User: How does this minibinder sit on the ATP-cone domain of the Brucella abortus transcriptional repressor NrdR?

Target: LMVVKKSGRRVPFDRDKLTRSIEVALRKRDVDSERVERAISGIVRQLESAGEAEVTSDEIGRLAMDALKGIDDIAYIRFASVYRNFSKAVD

Starting design: MRIYELNPRTTFYFRQRDGRRYVVLVDEEGNEEVVPVKDPPPEVVRMVKEYMEEVKRLGLYDDPV

Here is the predicted structure of the unmutated complex.
């Protein structure tokens, strides 16, 4: 699975990087680590089940924001404040 | 209305609507996006600023995924 960055650059999907980004958003939040791991696994499963060879970083960011919205409101605001363009409709 | 600057590219402020308080994010072009979280806690400003600094230190600010 390849990730297409906004620049057009293609890189392999990195689950550990996604995990770190989500964990930093949840830093100092009282959230069960098992719930976080399930959310990350759910995102990975969604990406794999789509069956596409490529995915945009914007789409991954949207999935991460959706997952965080279900976990912790503060983590969601944190993530959206840096990566909010992930939630915009495609033009 | 009180405005909070996160960094040179992003500011936010609180907007009240229907008796609820919302965070509104503003980009460099002036586009606004209402974050769908009702009545965020008063500490949200500090928590977002701390996060912003942390992602910059970790190299995740421009390349999170």

Expert: Every structure and binding outcome here is computed, with nothing measured. The binder's helix lies against target V24, A25, I74, I77, R78 and V82. Its strands meet the target helix around Y76 and S81, and its tail reaches target K5 and K17. Each variant is compared with the baseline, the best design so far.

User: Does V48L bind less or more avidly than the start?

Expert: More avidly, by prediction, so it becomes the baseline. In the binder's helix, valine only grazes target I77, R78 and S81. Leucine packs against I77 and R78, probably because its extra carbon spans a gap.

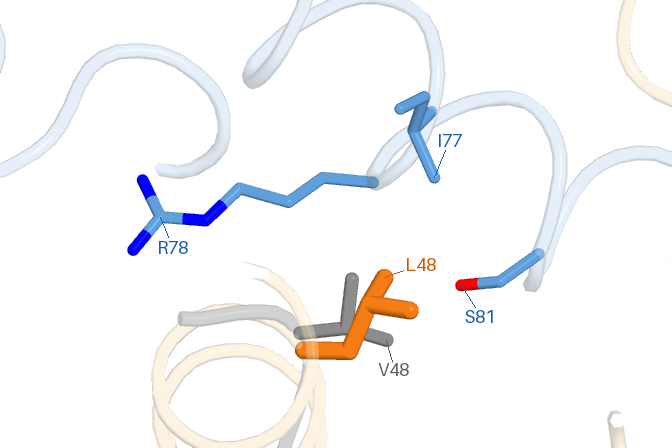
V48L beside target I77, R78 and S81, with the old side chain gray, the new orange and target residues blue. Each close-up shows one of several predicted models, with close polar atoms joined by dashes; the text follows the consensus of the predictions, so the two can differ.

User: Is M47L with Y51W favourable or unfavourable?

Expert: Strongly unfavourable in the model. Binder L47 still meets target I74 but loses a backbone hydrogen bond to R78. Along the same helix, W51 keeps tyrosine's partners and adds a hydrogen bond to target V24's backbone. This pair alone cannot show which mutation costs more.

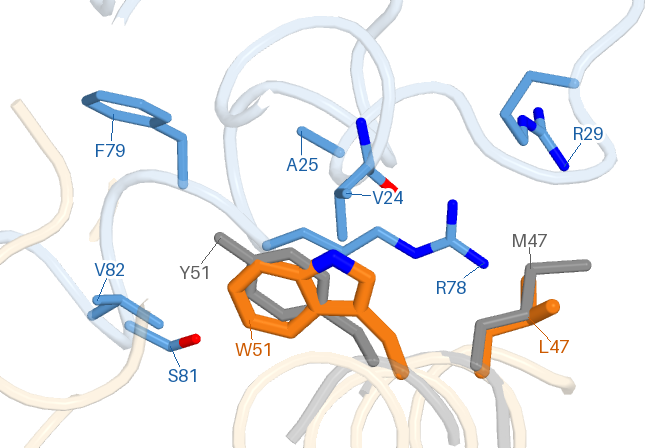
M47L and Y51W near target V24, A25, R78 and V82.

User: Would dropping Y51F mean missing a better binder?

Expert: No, predicted binding declines. Phenylalanine rests on the same target residues, V24, A25, R78 and V82. Tyrosine's hydroxyl seems to matter, though the contacts do not show why.

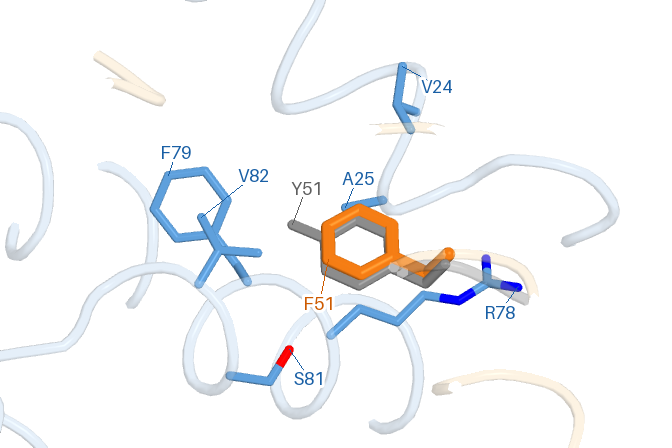
Y51F with target V24, A25, R78 and V82.

User: How does P42E compare with the baseline?

Expert: It outperforms it in predicted affinity and is carried forward. Neither residue touches the target steadily. Elsewhere, binder V23 and L25 gain target I77 and binder E33 hydrogen-bonds to target Y76, while some other strand contacts lapse. Replacing proline early in the helix may let the binder settle differently.

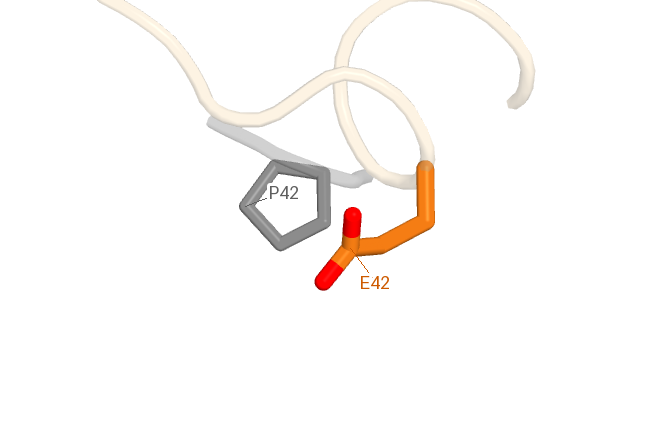
P42E, with the old binder laid onto the new pose and no target residue close enough to draw.

User: Does L48V bind less or more avidly?

Expert: Less avidly, as modelled. Returning to valine loosens the packing against target I77 and R78, again suggesting that leucine's reach matters.

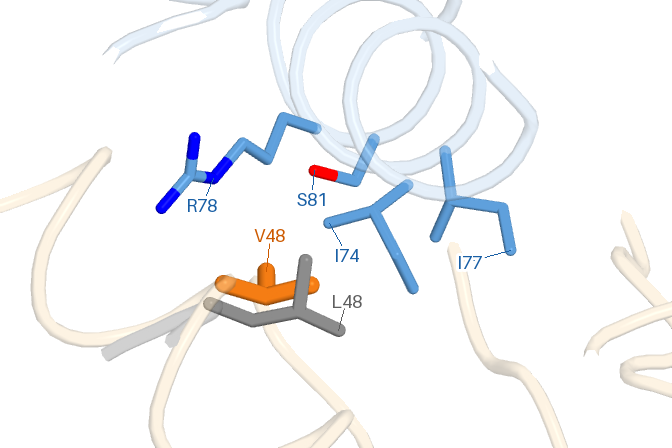
L48V with target I74, I77, R78 and S81.

User: Is D27Q favourable or unfavourable?

Expert: Neither; the prediction is neutral, so binder D27 stays. This strand aspartate skims target K88, whereas glutamine hydrogen-bonds to the backbone of target A80 and S81. Those bonds may merely replace bonds to water.

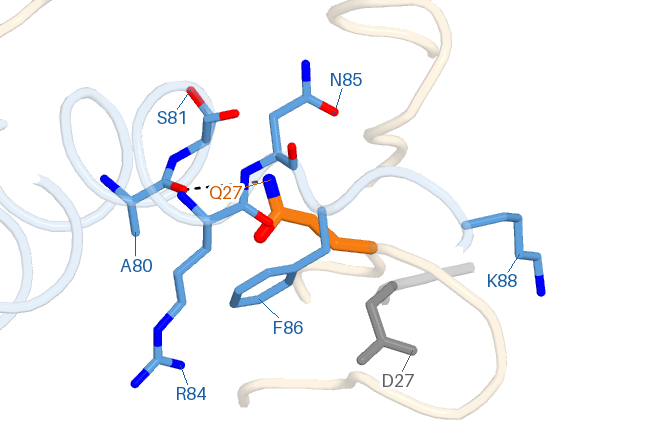
D27Q near target A80, S81 and K88.

User: Would skipping Y51W with D62E lose a better binder?

Expert: No, expected binding falls sharply. Tryptophan retains tyrosine's packing partners, while the tail glutamate loses aspartate's faint contact with target N85 and F86. Neither observation explains so large a decline.

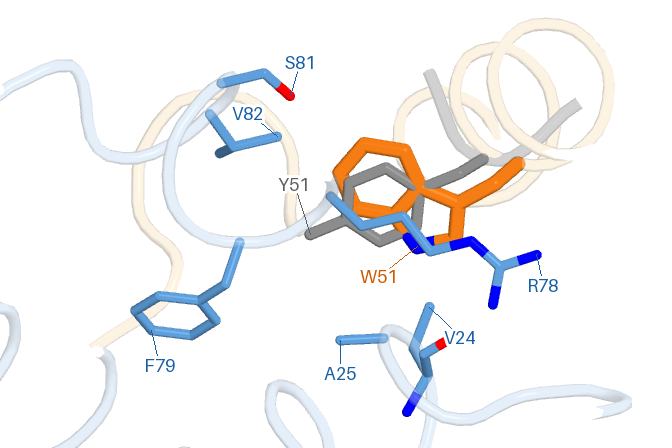
Y51W beside target V24, A25, R78 and V82.

User: How does V37K compare in affinity?

Expert: It is predicted to fall far short of the baseline. The binder's loop valine packs against target D73. Lysine hardly reaches that aspartate and forms no salt bridge, so it probably sacrifices packing for an unpaired charge.

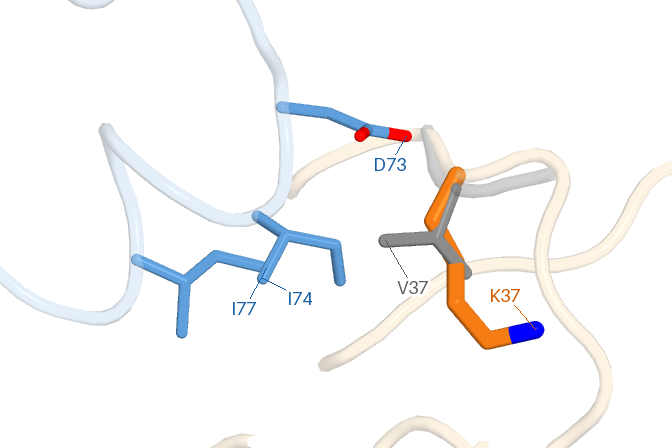
V37K with target D73, I74 and I77.

User: Does E29D bind less or more avidly?

Expert: About equally, by prediction, and the baseline stands. The binder's loop glutamate only brushes target K88, so little seems lost when the shorter aspartate makes no steady contact.

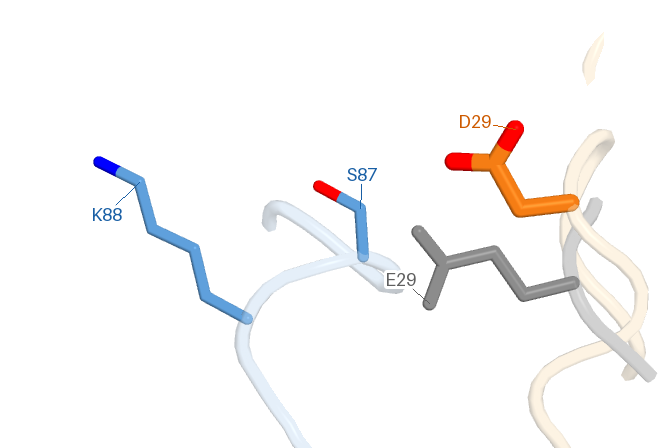
E29D near target S87 and K88.

User: Does M52Y help or hinder binding?

Expert: It hinders modelled binding. The helix methionine lightly touches target R78, S81 and V82, while tyrosine finds no lasting partner. Binder V37 also loses target D73, suggesting that the rigid ring shifts the fit.

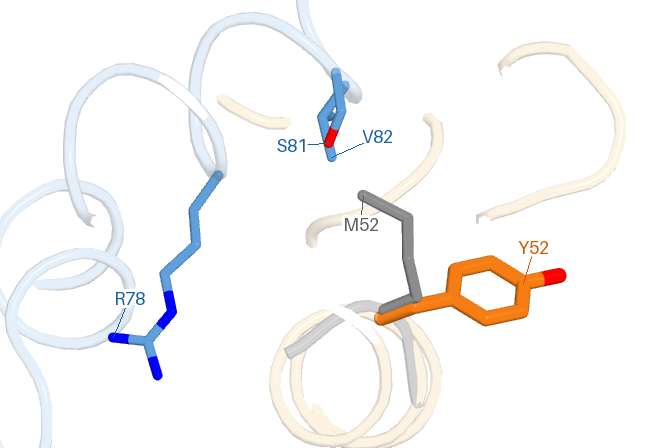
M52Y with target R78, S81 and V82.

User: Would leaving out E50D forfeit an improvement?

Expert: No, it is expected to bind about the same. The helix glutamate has only marginal contact with target K28 in this baseline, and aspartate gives that up at no apparent cost.

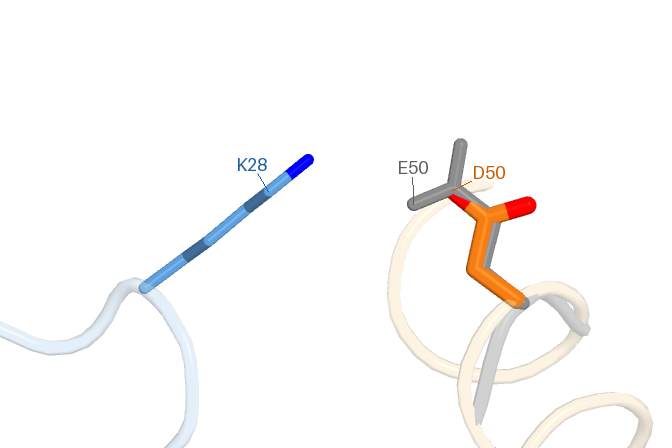
E50D beside target K28.

User: How does Y51W alone compare?

Expert: Its computed affinity falls far below the baseline's, so tryptophan could account for both earlier paired declines. It keeps the same packing partners and hydrogen-bonds to target V24's backbone, but binder L60 moves from target K17 to V24. The larger ring may disturb the surrounding fit.

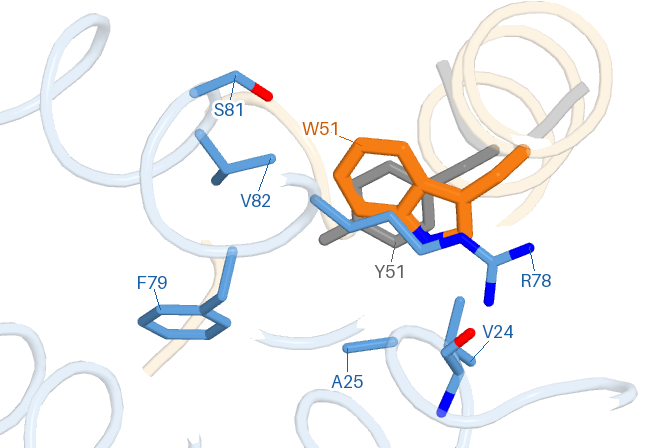
Y51W among target V24, A25, R78 and V82.

User: Does D39W bind less or more avidly?

Expert: Less avidly, the prediction says. The binder's loop aspartate forms a salt bridge with target R29, despite lying near the like-charged target D73. Tryptophan instead leans on R29 and I74, and binder V37 loses its D73 contact. The added bulk apparently cannot replace the charge pair.

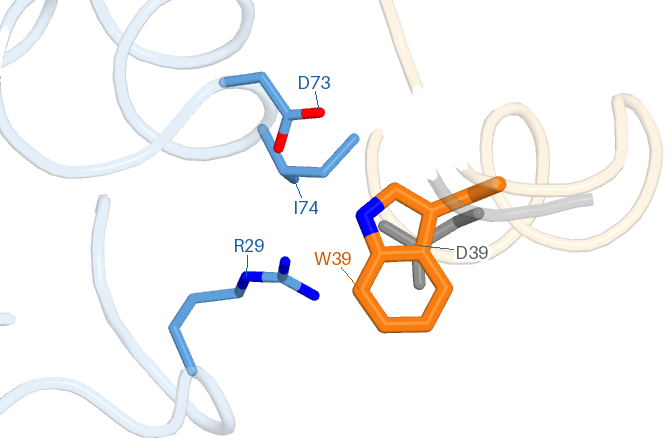
D39W with target R29, D73 and I74.

User: Is N7T favourable or unfavourable?

Expert: It looks neutral in the model and is not retained. On the binder's first strand, a hydrogen bond to target S81's backbone gives way to packing against target N85, plausibly an even trade.

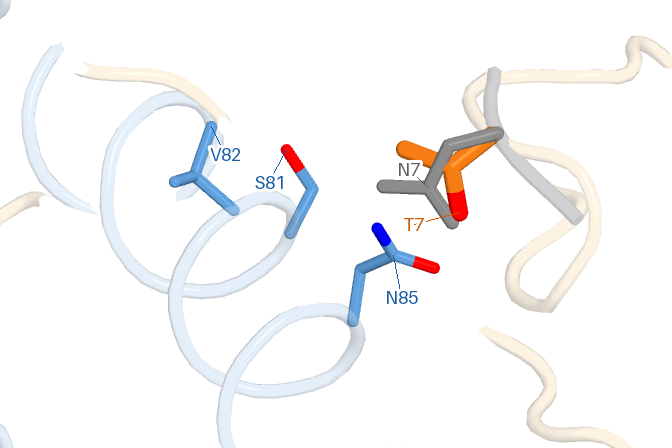
N7T near target S81, V82 and N85.

User: Would omitting P36H mean missing a better binder?

Expert: No, predicted binding is about unchanged. At this strand position, proline and histidine both merely graze target D73, so neither seems to contribute much.

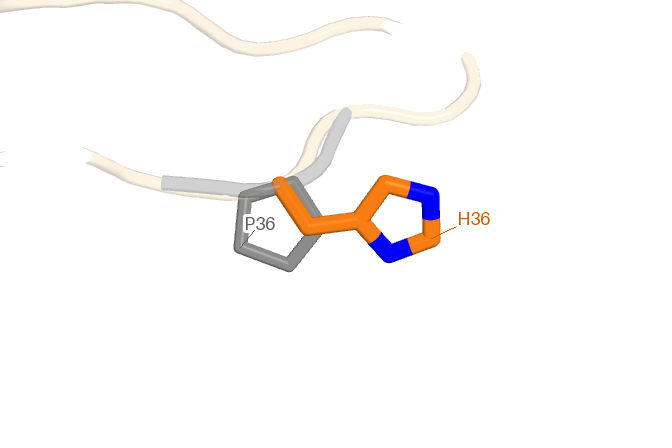
P36H, with no target residue near enough to draw.

User: How does Y51D measure up to the baseline?

Expert: It falls far short in predicted affinity. Aspartate forms a salt bridge with target R78 but abandons V24, A25 and V82, and binder D39 loses its bridge to target R29. A small charged group probably cannot replace a ring covering this nonpolar patch.

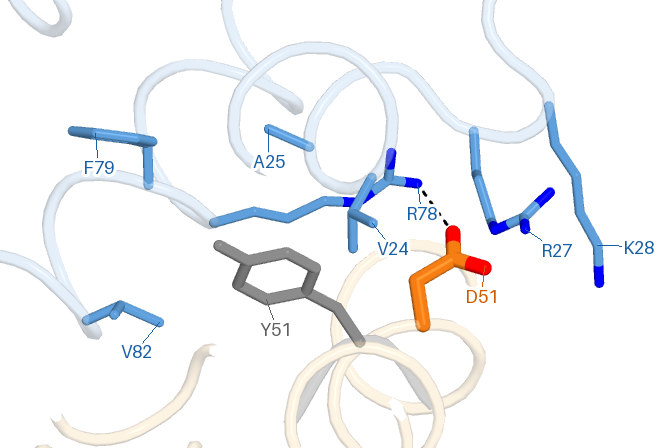
Y51D with target V24, A25, R78 and V82.

User: Does T10G with M47L bind less or more avidly?

Expert: More avidly, as computed, and both join the baseline. Glycine in the second strand gives up threonine's contact with target S81. Binder L47 keeps target I74 and the backbone hydrogen bond to R78, and adds packing against K28, which now forms a salt bridge with binder E50. Either mutation could be responsible, since neither appears alone.

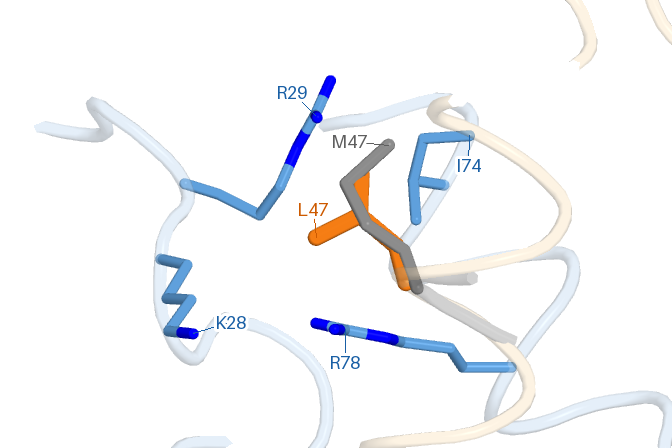
M47L with target K28, R29, I74 and R78.

User: Is L6F favourable or unfavourable?

Expert: Strongly unfavourable, by prediction. Both side chains reach from the binder's first strand to target S81, so the contacts leave this unexplained. The ring may be too bulky there.

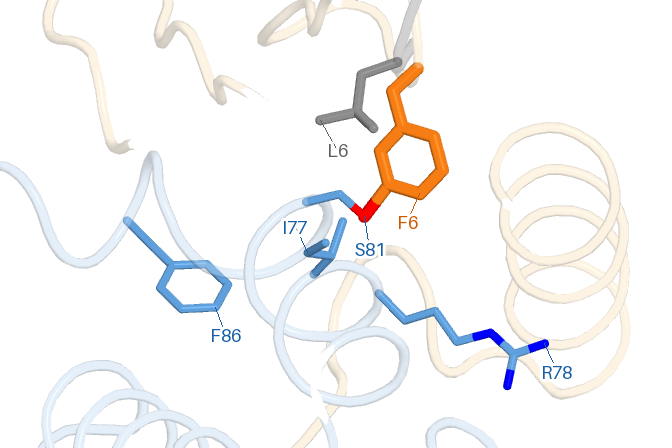
L6F near target I77, R78, S81 and F86.

User: Which design comes out best overall?

Expert: The one carrying T10G, P42E, M47L and V48L. It is predicted to bind far better than the start, with a confidently modelled interface.

Final design: MRIYELNPRGTFYFRQRDGRRYVVLVDEEGNEEVVPVKDPPEEVVRLLKEYMEEVKRLGLYDDPV

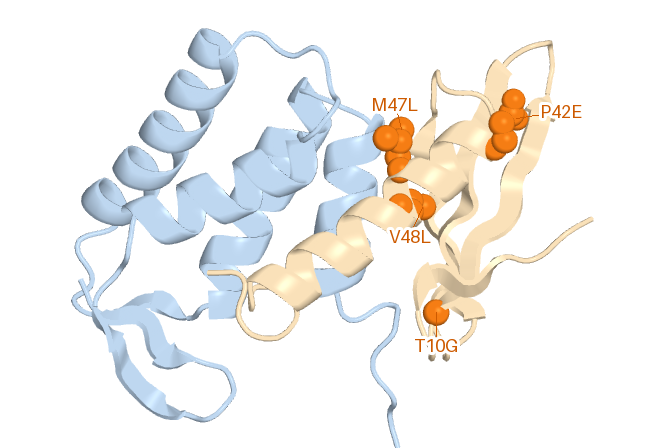
The final complex, with the target pale blue, the binder pale orange and side chains that differ from the start as orange spheres.

User: What does this target want from a binder?

Expert: The predictions favour closely fitted packing along the binder's helix: leucine at 48 against target I77 and R78, and tyrosine at 51 over target V24, A25, R78 and V82. They also favour binder L6, V37, E42 and M52 over the alternatives tried, and G10 with L47 as a pair.

Around that core, acidic side chains meet the target's positive charges: binder D39 pairs with target R29, E50 with target K28, E54 with target R27, E33 with target K69 and R84, and D63 with target K5 and K17. The last three binder positions are never varied, so their importance is uncertain.

In the binder, the predictions argue against shortening 48, putting lysine at 37, adding the aromatic rings tried at 6, 39 and 52, or replacing Y51, especially with tryptophan or aspartate. An extra hydrogen bond or salt bridge does not by itself improve predicted binding.